# Exploring a minibinder against a cyclophilin-like protein

The starting design is a helical minibinder of 75 residues that lays its third helix across the strands and loops of a cyclophilin-like domain-containing protein from Pseudomonadota. All structures and outcomes here are computed rather than measured, and real binding may differ.

Target sequence: MKIRLTLGEQVIFASLEDTPSGRDFLSLLPMTLMLEDYNTTEKICDLPRHLSSDKAPKGYAPSAGDITYYAPWGNIAIFYRNFEYSSGLIKLGQIEDNLEGLALTGRIKMQVEAL

Starting binder sequence: MSEEELEEALKKVKEFFKKKAKEEGLESLLSEKLADKMVKEFKKIVKKLGVDTVKDVYINAGRHWYPYKKLLLSQ

A model of the two together, with the target as the first chain:
């Protein structure tokens, strides 16, 4: 399931997992996310509602480019660096382009659209 | 992880939340009573997730600071 991410003038592409969580995220699109930097590893933003965690693994170790969801609070976490195992993280998808626009400090406005 | 290990980790989580509040200029919004409530709610989440290492408790604590900061700012 393909999506487009627009960061100012930069357009990058990602794919979503065909899982209950990935389909729920797709159902929210199109949307604009106001991303904040967290821990110098990821950008985070709340979602307007919780996604399904049905049959999701307990957690996992994210890779750079992963689009994830932290189930306990219902926020998106988009990684631009690898991170260690974290309970409560669910992989939603993977960015297929360079991550330089996400590594910028401060808040970032990102438009997300289904293709 | 034993209950004793979890309780010791939760004491450190409380200190971590207090440290983050101080660093971000929110110390006056985080009373001792509110910090205790935050840690109590965090403990429920850790148990529901089945977190079984102290390291993973601390990782989850970091992720919880973001929504807790928003709670403080919404007062």
């Amino acid at each position: 399931m393909k999506i487009r991410l627009t960061l100012g003038e930069q357009v990058i592409f990602a794919s979503l997992e065909d899982t209950p969580s990935g389909r729920d995220f797709l159902s929210l699109l199109p949307m604009t996310l106001m991303l904040e930097d967290y821990n110098t590893t990821e950008k985070i933003c709340d979602l307007p509602r919780h996604l399904s965690s049905d049959k999701a693994p307990k957690g996992y170790a994210p890779s750079a480019g992963d689009i994830t969801y932290y189930a306990p609070w219902g926020n998106i976490a988009i990684f631009y660096r690898n991170f260690e195992y974290s309970s409560g993280l669910i992989k939603l998808g993977q960015i297929e382009d360079n991550l330089e626009g996400l590594a910028l400090t401060g808040r970032i406005k990102m438009q997300v659209e289904a293709l | 992880m034993s209950e004793e290990e979890l309780e010791e980790a939760l004491k450190k989580v409380k200190e971590f939340f207090k440290k983050k509040a101080k660093e971000e200029g929110l110390e006056s919004l985080l009373s001792e009573k509110l910090a205790d409530k935050m840690v109590k709610e965090f403990k429920k989440i850790v148990k529901k997730l089945g977190v079984d290492t102290v390291k993973d408790v601390y990782i989850n604590a970091g992720r919880h600071w973001y929504p807790y900061k928003k709670l403080l700012l919404s007062q």

Along helix 3, the binder's Asp56 hydrogen-bonds to target Ser87, and its Ile59 rests against the same loop. Binder Asn60, Arg63 and His64 gather around target Tyr70, while binder Pro67 and Tyr68 meet target Trp73. Salt bridges join binder Lys55, Arg63 and Lys70 to target Glu84, Glu42 and Asp46, respectively. From helix 2, binder Ile45 and Leu49 lean on target Pro72.

## 1. H64Q and Y66H

Modelling H64Q with Y66H suggests essentially unchanged binding to the target. Binder His64 hydrogen-bonds to target Tyr70 and Trp73, whereas Gln64 only grazes them. Further along helix 3, histidine at position 66 sits against target Ile44, as tyrosine does. The His64 bonds appear dispensable, unless the two substitutions offset each other. The starting design remains the reference, the best design so far and the basis for the next mutant.

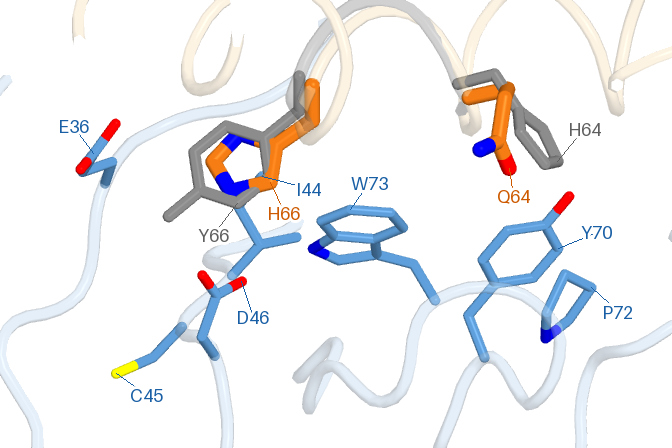
H64Q and Y66H are shown near target Ile44, Tyr70 and Trp73, with old side chains gray, new ones orange and target residues blue. Throughout, dashed lines are the polar contacts of just the one model drawn; only those that persist from model to model count as bonds in the text.

## 2. K48D, H64Q, P67N and L73Q

Together, K48D, H64Q, P67N and L73Q are predicted to render the binder more potent. Binder Asn67 keeps proline's contact with target Trp73 and adds a hydrogen bond to it. Removing proline may also steady helix 3, though no mutant isolates that effect. Binder Gln64 again gives up histidine's bonds, and positions 48 and 73 make no lasting contact. Elsewhere, binder Tyr66 gains a hydrogen bond to target Glu36, while binder Arg63 loses one to target Ser86. This mutant becomes the reference.

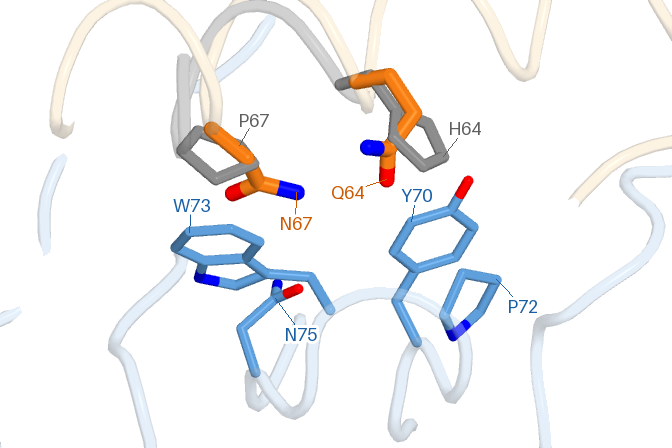
H64Q and P67N are shown beside target Tyr70, Pro72 and Trp73.

## 3. N60I, R63E, N67F and K70Y

The thing to know about N60I, R63E, N67F and K70Y is that together they greatly weaken the predicted interaction. The mutant cannot be placed reliably on the target, so only the old contacts offer clues. Binder Arg63 and Lys70 pair with target Glu42 and Asp46, and reversing one charge while removing the other probably suits this acidic surface badly. Isoleucine and phenylalanine also lack the hydrogen-bonding side chains of the asparagines they replace.

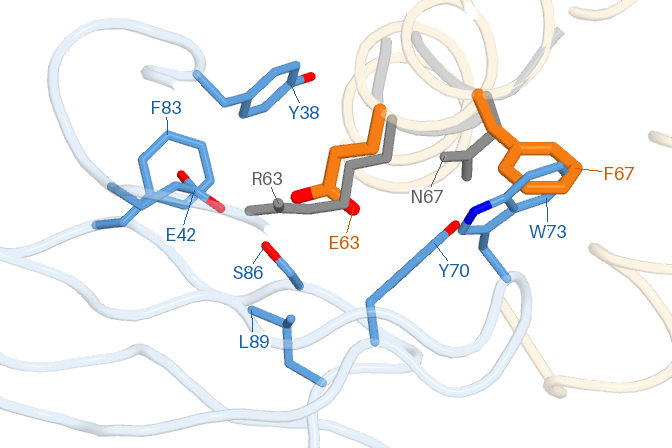
R63E and N67F are overlaid on the reference pose near target Tyr38, Glu42, Tyr70 and Trp73.

## 4. I45M, N60Q and Y66H

The prediction for I45M, N60Q and Y66H suggests better binding. Binder Gln60 keeps asparagine's hydrogen bonds to target Tyr70 and the Ser87 backbone and adds one to Ser86, plausibly through its longer reach. Binder Met45 takes over the contact with target Pro72. Binder His66 stays against target Tyr38 and Ile44 but loses tyrosine's bond to Glu36. The credit cannot be divided, and all three substitutions enter the reference.

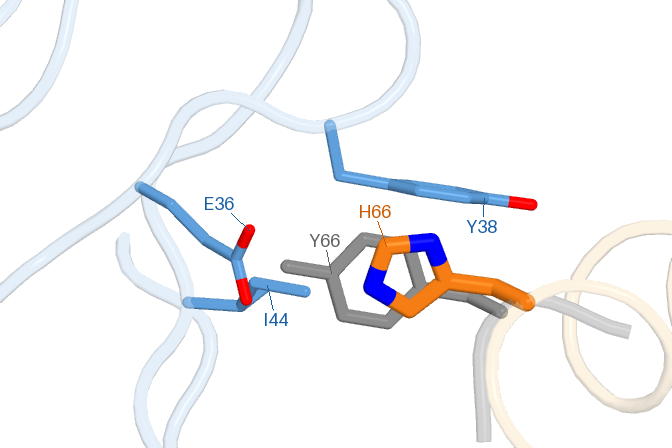
Y66H is shown beside target Glu36, Tyr38 and Ile44.

## 5. E41D, M45I, H66Y and N67A

Combining E41D, M45I, H66Y and N67A is expected to make the binder less potent. Binder Ala67 still touches target Trp73 but loses asparagine's hydrogen bond. Binder Ile45 stays on target Pro72, and position 41 makes no steady contact. Binder Tyr66 recovers its bond to target Glu36, a reminder that regaining a hydrogen bond need not improve the whole design. The reference stands.

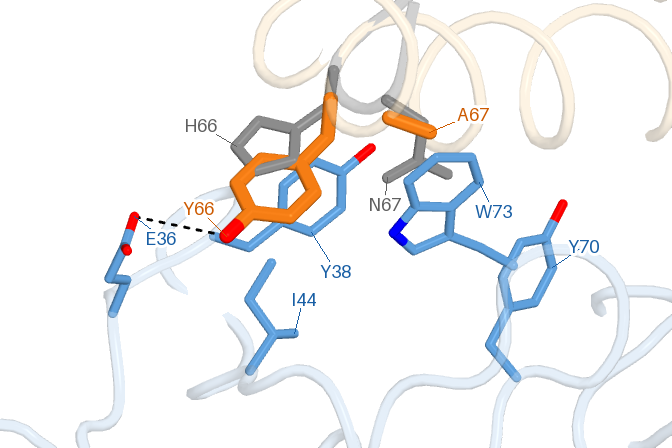
H66Y and N67A are shown with target Glu36, Tyr38, Ile44 and Trp73.

## 6. M45G, V51E, K55Q and Q64R

The main point about M45G, V51E, K55Q and Q64R is that they sharply weaken the modelled interaction. No dependable binding arrangement emerges. Glycine removes the side chain that covers target Pro72 and may loosen helix 2, while binder Gln55 lacks the charge to pair with target Glu84. New charges also arrive at positions near target Ser87 and Tyr70. Any of these changes could contribute.

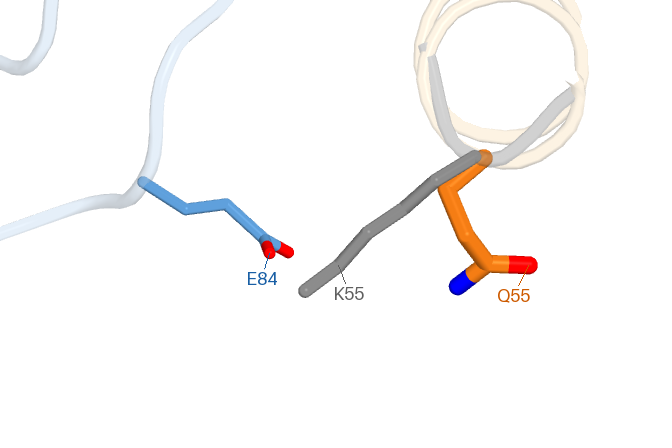
K55Q is overlaid on the reference pose beside target Glu84.

## 7. K19R and F42L

Modelling K19R with F42L suggests better binding to the target. Neither binder position, in helices 1 and 2 respectively, holds a steady target contact before or after. Elsewhere, binder Arg63 regains its hydrogen bond to target Ser86, while binder Gln64 loses its bond to target Tyr70 and binder His66 leaves target Ile44. These shifts do not clearly explain the gain, which may come from how the helices fit together. Both substitutions are carried forward.

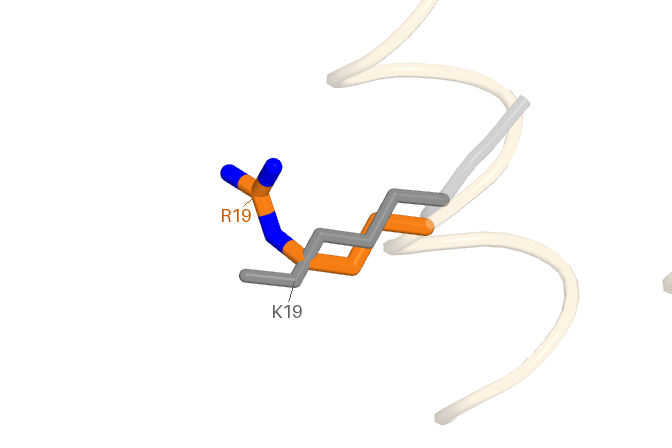
K19R is shown with no target residue close enough to draw.

## 8. D56F, N67H and L71R

D56F, N67H and L71R render the binder far less potent in the prediction, leaving its placement uncertain. In the reference, binder Asp56 hydrogen-bonds to the backbone and side chain of target Ser87, which a phenylalanine ring cannot do. Binder Asn67 and Leu71 both lie against target Trp73, so this mutant may disturb both ends of the binding helix.

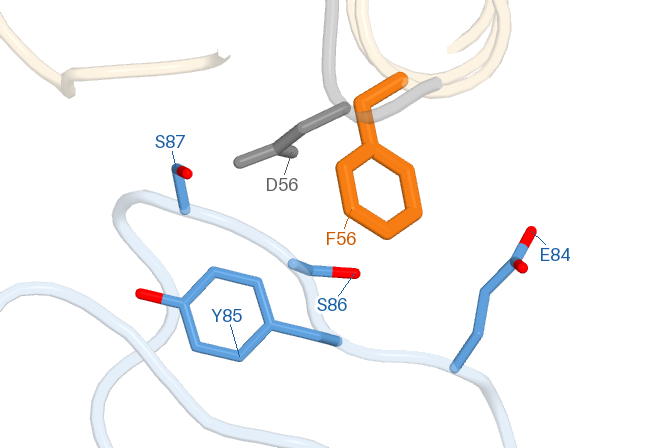
D56F is shown beside target Glu84, Tyr85, Ser86 and Ser87.

## 9. W65Y

The thing to know about W65Y is that it strengthens the predicted interaction. Although binder position 65 lies in helix 3, neither tryptophan nor tyrosine engages the target consistently, so the contacts offer no explanation. The smaller ring may fit the binder's own structure better. Tyr65 joins the reference.

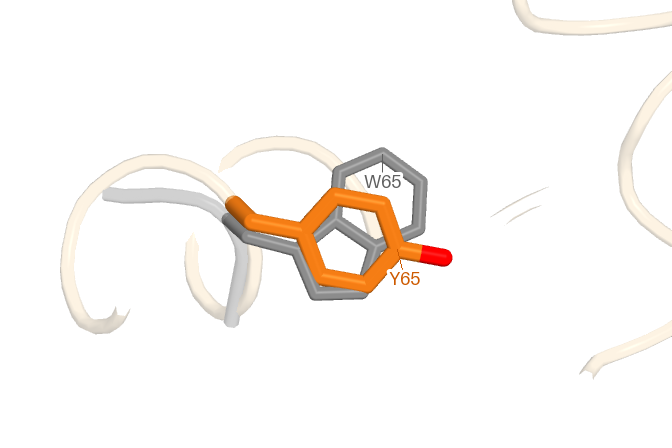
W65Y is shown with no target residue within drawing range.

## 10. H66V

The calculation for H66V suggests much poorer binding. Valine still touches target Tyr38, as histidine does, but other contacts give way. Binder Arg63 loses its hydrogen bond to target Ser86, binder Lys70 its salt bridge to target Glu36, and binder Leu71 its contact with target Trp73. Valine branches close to the backbone and is less at home in helices, so it may alter how this stretch sits.

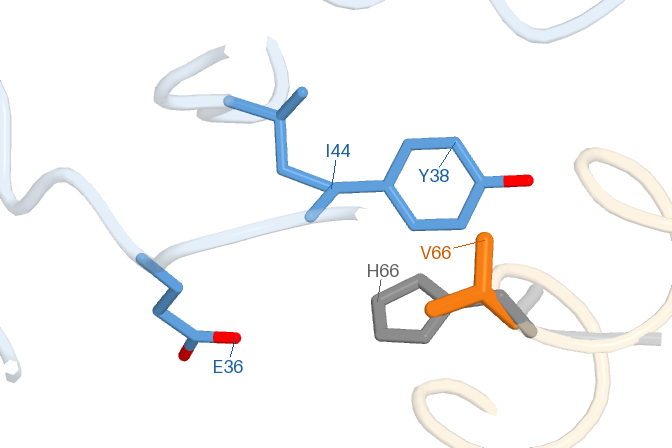
H66V is shown beside target Glu36, Tyr38 and Ile44.

## 11. H66F

H66F is predicted to leave the binder less potent. Phenylalanine keeps the contact with target Tyr38 and also reaches Ile44, so lost packing is not the evident cause. The penalty is smaller than valine's, suggesting that a flat ring suits this site and that histidine's smaller, polar ring fits better near target Glu36. The reference keeps His66.

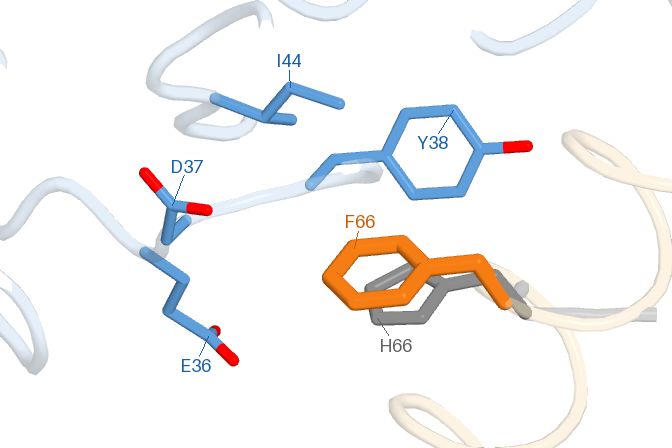
H66F is shown with target Glu36, Asp37, Tyr38 and Ile44.

## 12. Q60S, G62I and N67I

What matters about Q60S, G62I and N67I is that they severely weaken the computed interaction. The binder finds no trustworthy position on the target. Serine may be too short to bridge target Tyr70 and Ser87 as binder Gln60 does. The backbone of binder Gly62 hydrogen-bonds to target Tyr38, a close approach that isoleucine could obstruct. The other isoleucine replaces a polar neighbour of target Trp73, and the effects cannot be separated.

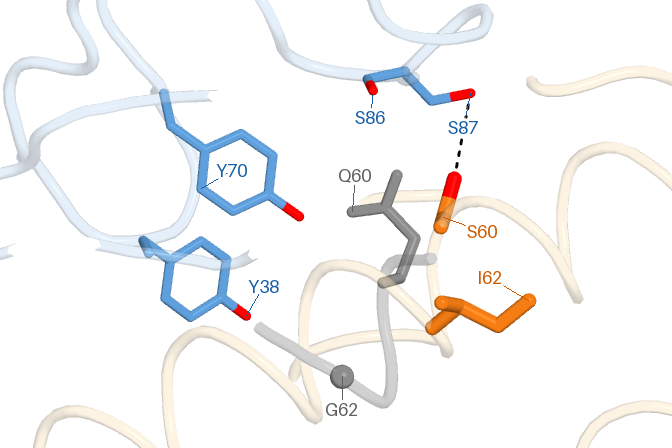
Q60S and G62I are shown near target Tyr38, Tyr70, Ser86 and Ser87.

## 13. V51N and R63T

Modelling V51N with R63T points to far poorer binding, with no convincing complex. Binder Arg63 pairs with target Glu42, hydrogen-bonds to Ser86 and lies along Tyr38 and Tyr70. Threonine has neither the charge nor the length for this role. Binder Val51, in a loop, only brushes target Ser87, making the loss of arginine the likelier cause, though it is not tested alone.

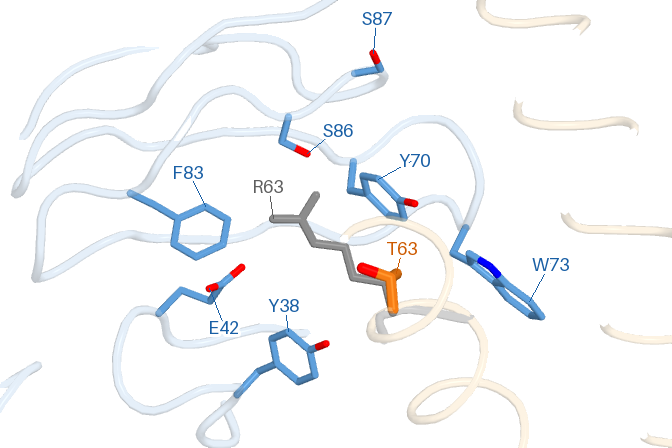
R63T is overlaid on the reference pose among target Tyr38, Glu42, Tyr70 and Ser86.

## 14. D56S, K70F and L71K

D56S, K70F and L71K are expected to render the binder much less potent, and its docking is unresolved. Serine shortens and neutralizes the side chain that holds target Ser87. Phenylalanine cannot replace the salt bridges from binder Lys70 to target Glu36 and Asp46. The new lysine next door, replacing a leucine that touches target Trp73, evidently does not compensate.

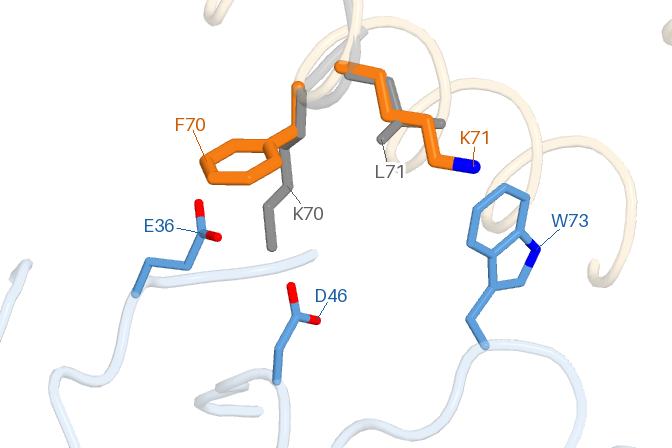
K70F and L71K are overlaid on the reference pose near target Glu36, Asp46 and Trp73.

## 15. Q60N and Q64N

The thing to know about Q60N with Q64N is that the pair greatly weakens the predicted interaction. Each side chain shortens by one carbon. Binder Asn60 still hydrogen-bonds to target Tyr70, but no longer packs against it or reaches the Ser87 backbone. Binder Asn64 gains hydrogen bonds to target Tyr70 and Trp73, while binder Arg63 loses its bond to target Ser86. Holding the target's serine-bearing loop may matter more than adding bonds to its aromatic residues.

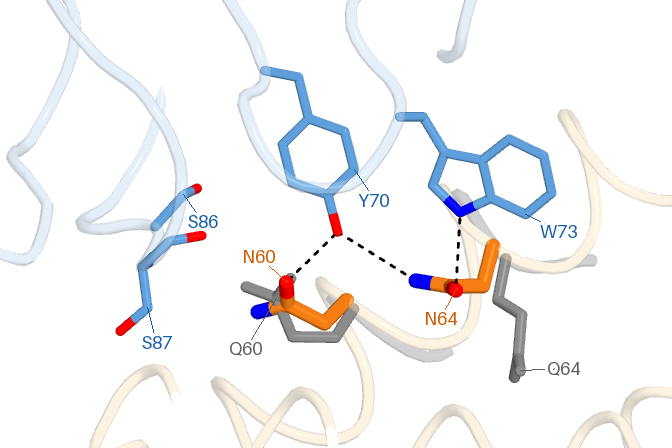
Q60N and Q64N are shown with target Tyr70, Trp73, Ser86 and Ser87.

## 16. D56L

The prediction for D56L suggests far poorer binding and yields no reliable placement. Leucine resembles aspartate in shape, but its side chain cannot accept hydrogen bonds from target Ser87. Because this substitution comes alone, it is the clearest sign that binder position 56 depends on aspartate's polar chemistry.

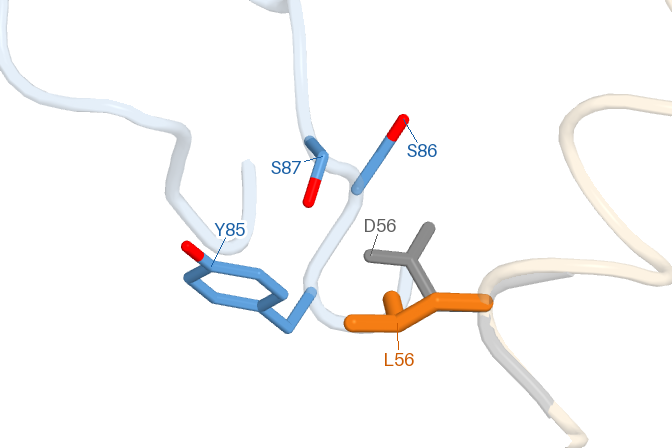
D56L is overlaid on the reference pose beside target Tyr85, Ser86 and Ser87.

## The resulting design and what the target wants

The best design is mutant 9, which has a confidently modelled interface and is predicted to bind far better than the start. It carries K19R, F42L, I45M, K48D, N60Q, H64Q, W65Y, Y66H, P67N and L73Q.

Final binder sequence: MSEEELEEALKKVKEFFKRKAKEEGLESLLSEKLADKMVKELKKMVKDLGVDTVKDVYIQAGRQYHNYKKLLQSQ

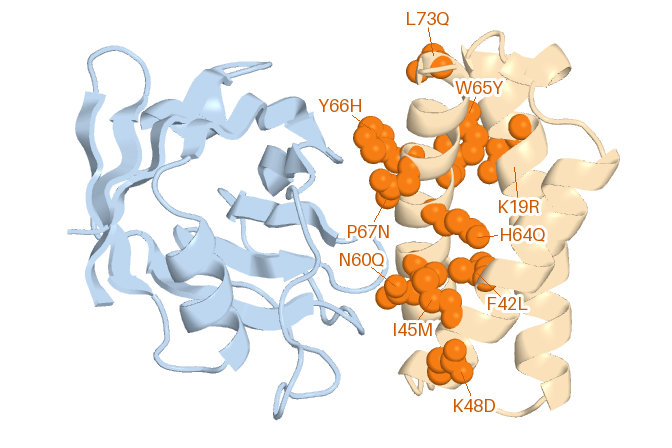
The whole final complex is shown with the target pale blue, the binder pale orange and side chains that differ from the start as orange spheres.

The predictions favor a helix that grips the target's Ser86 and Ser87 loop with polar groups of suitable reach: aspartate at binder position 56 and glutamine at 60. They also favor long, positive side chains facing the acidic strands, with binder Arg63 meeting target Glu42 and binder Lys70 meeting target Glu36 and Asp46.

Beside target Tyr38, the preferred binder residues are Gly62 and His66. Binder Asn67, Tyr68 and Leu71 surround target Trp73, and the nonpolar binder residues Met45 and Leu49 cover target Pro72. Binder Ile59 rests on target Phe83, and binder Lys55 pairs with target Glu84. Positions without direct contacts also deserve attention, as W65Y shows.

The predictions argue against leucine at binder position 56 and valine or phenylalanine at 66. With less certainty, because those substitutions come in groups, they also discourage shortening residue 60, adding bulk at 62, or removing the positive charges at 63 and 70.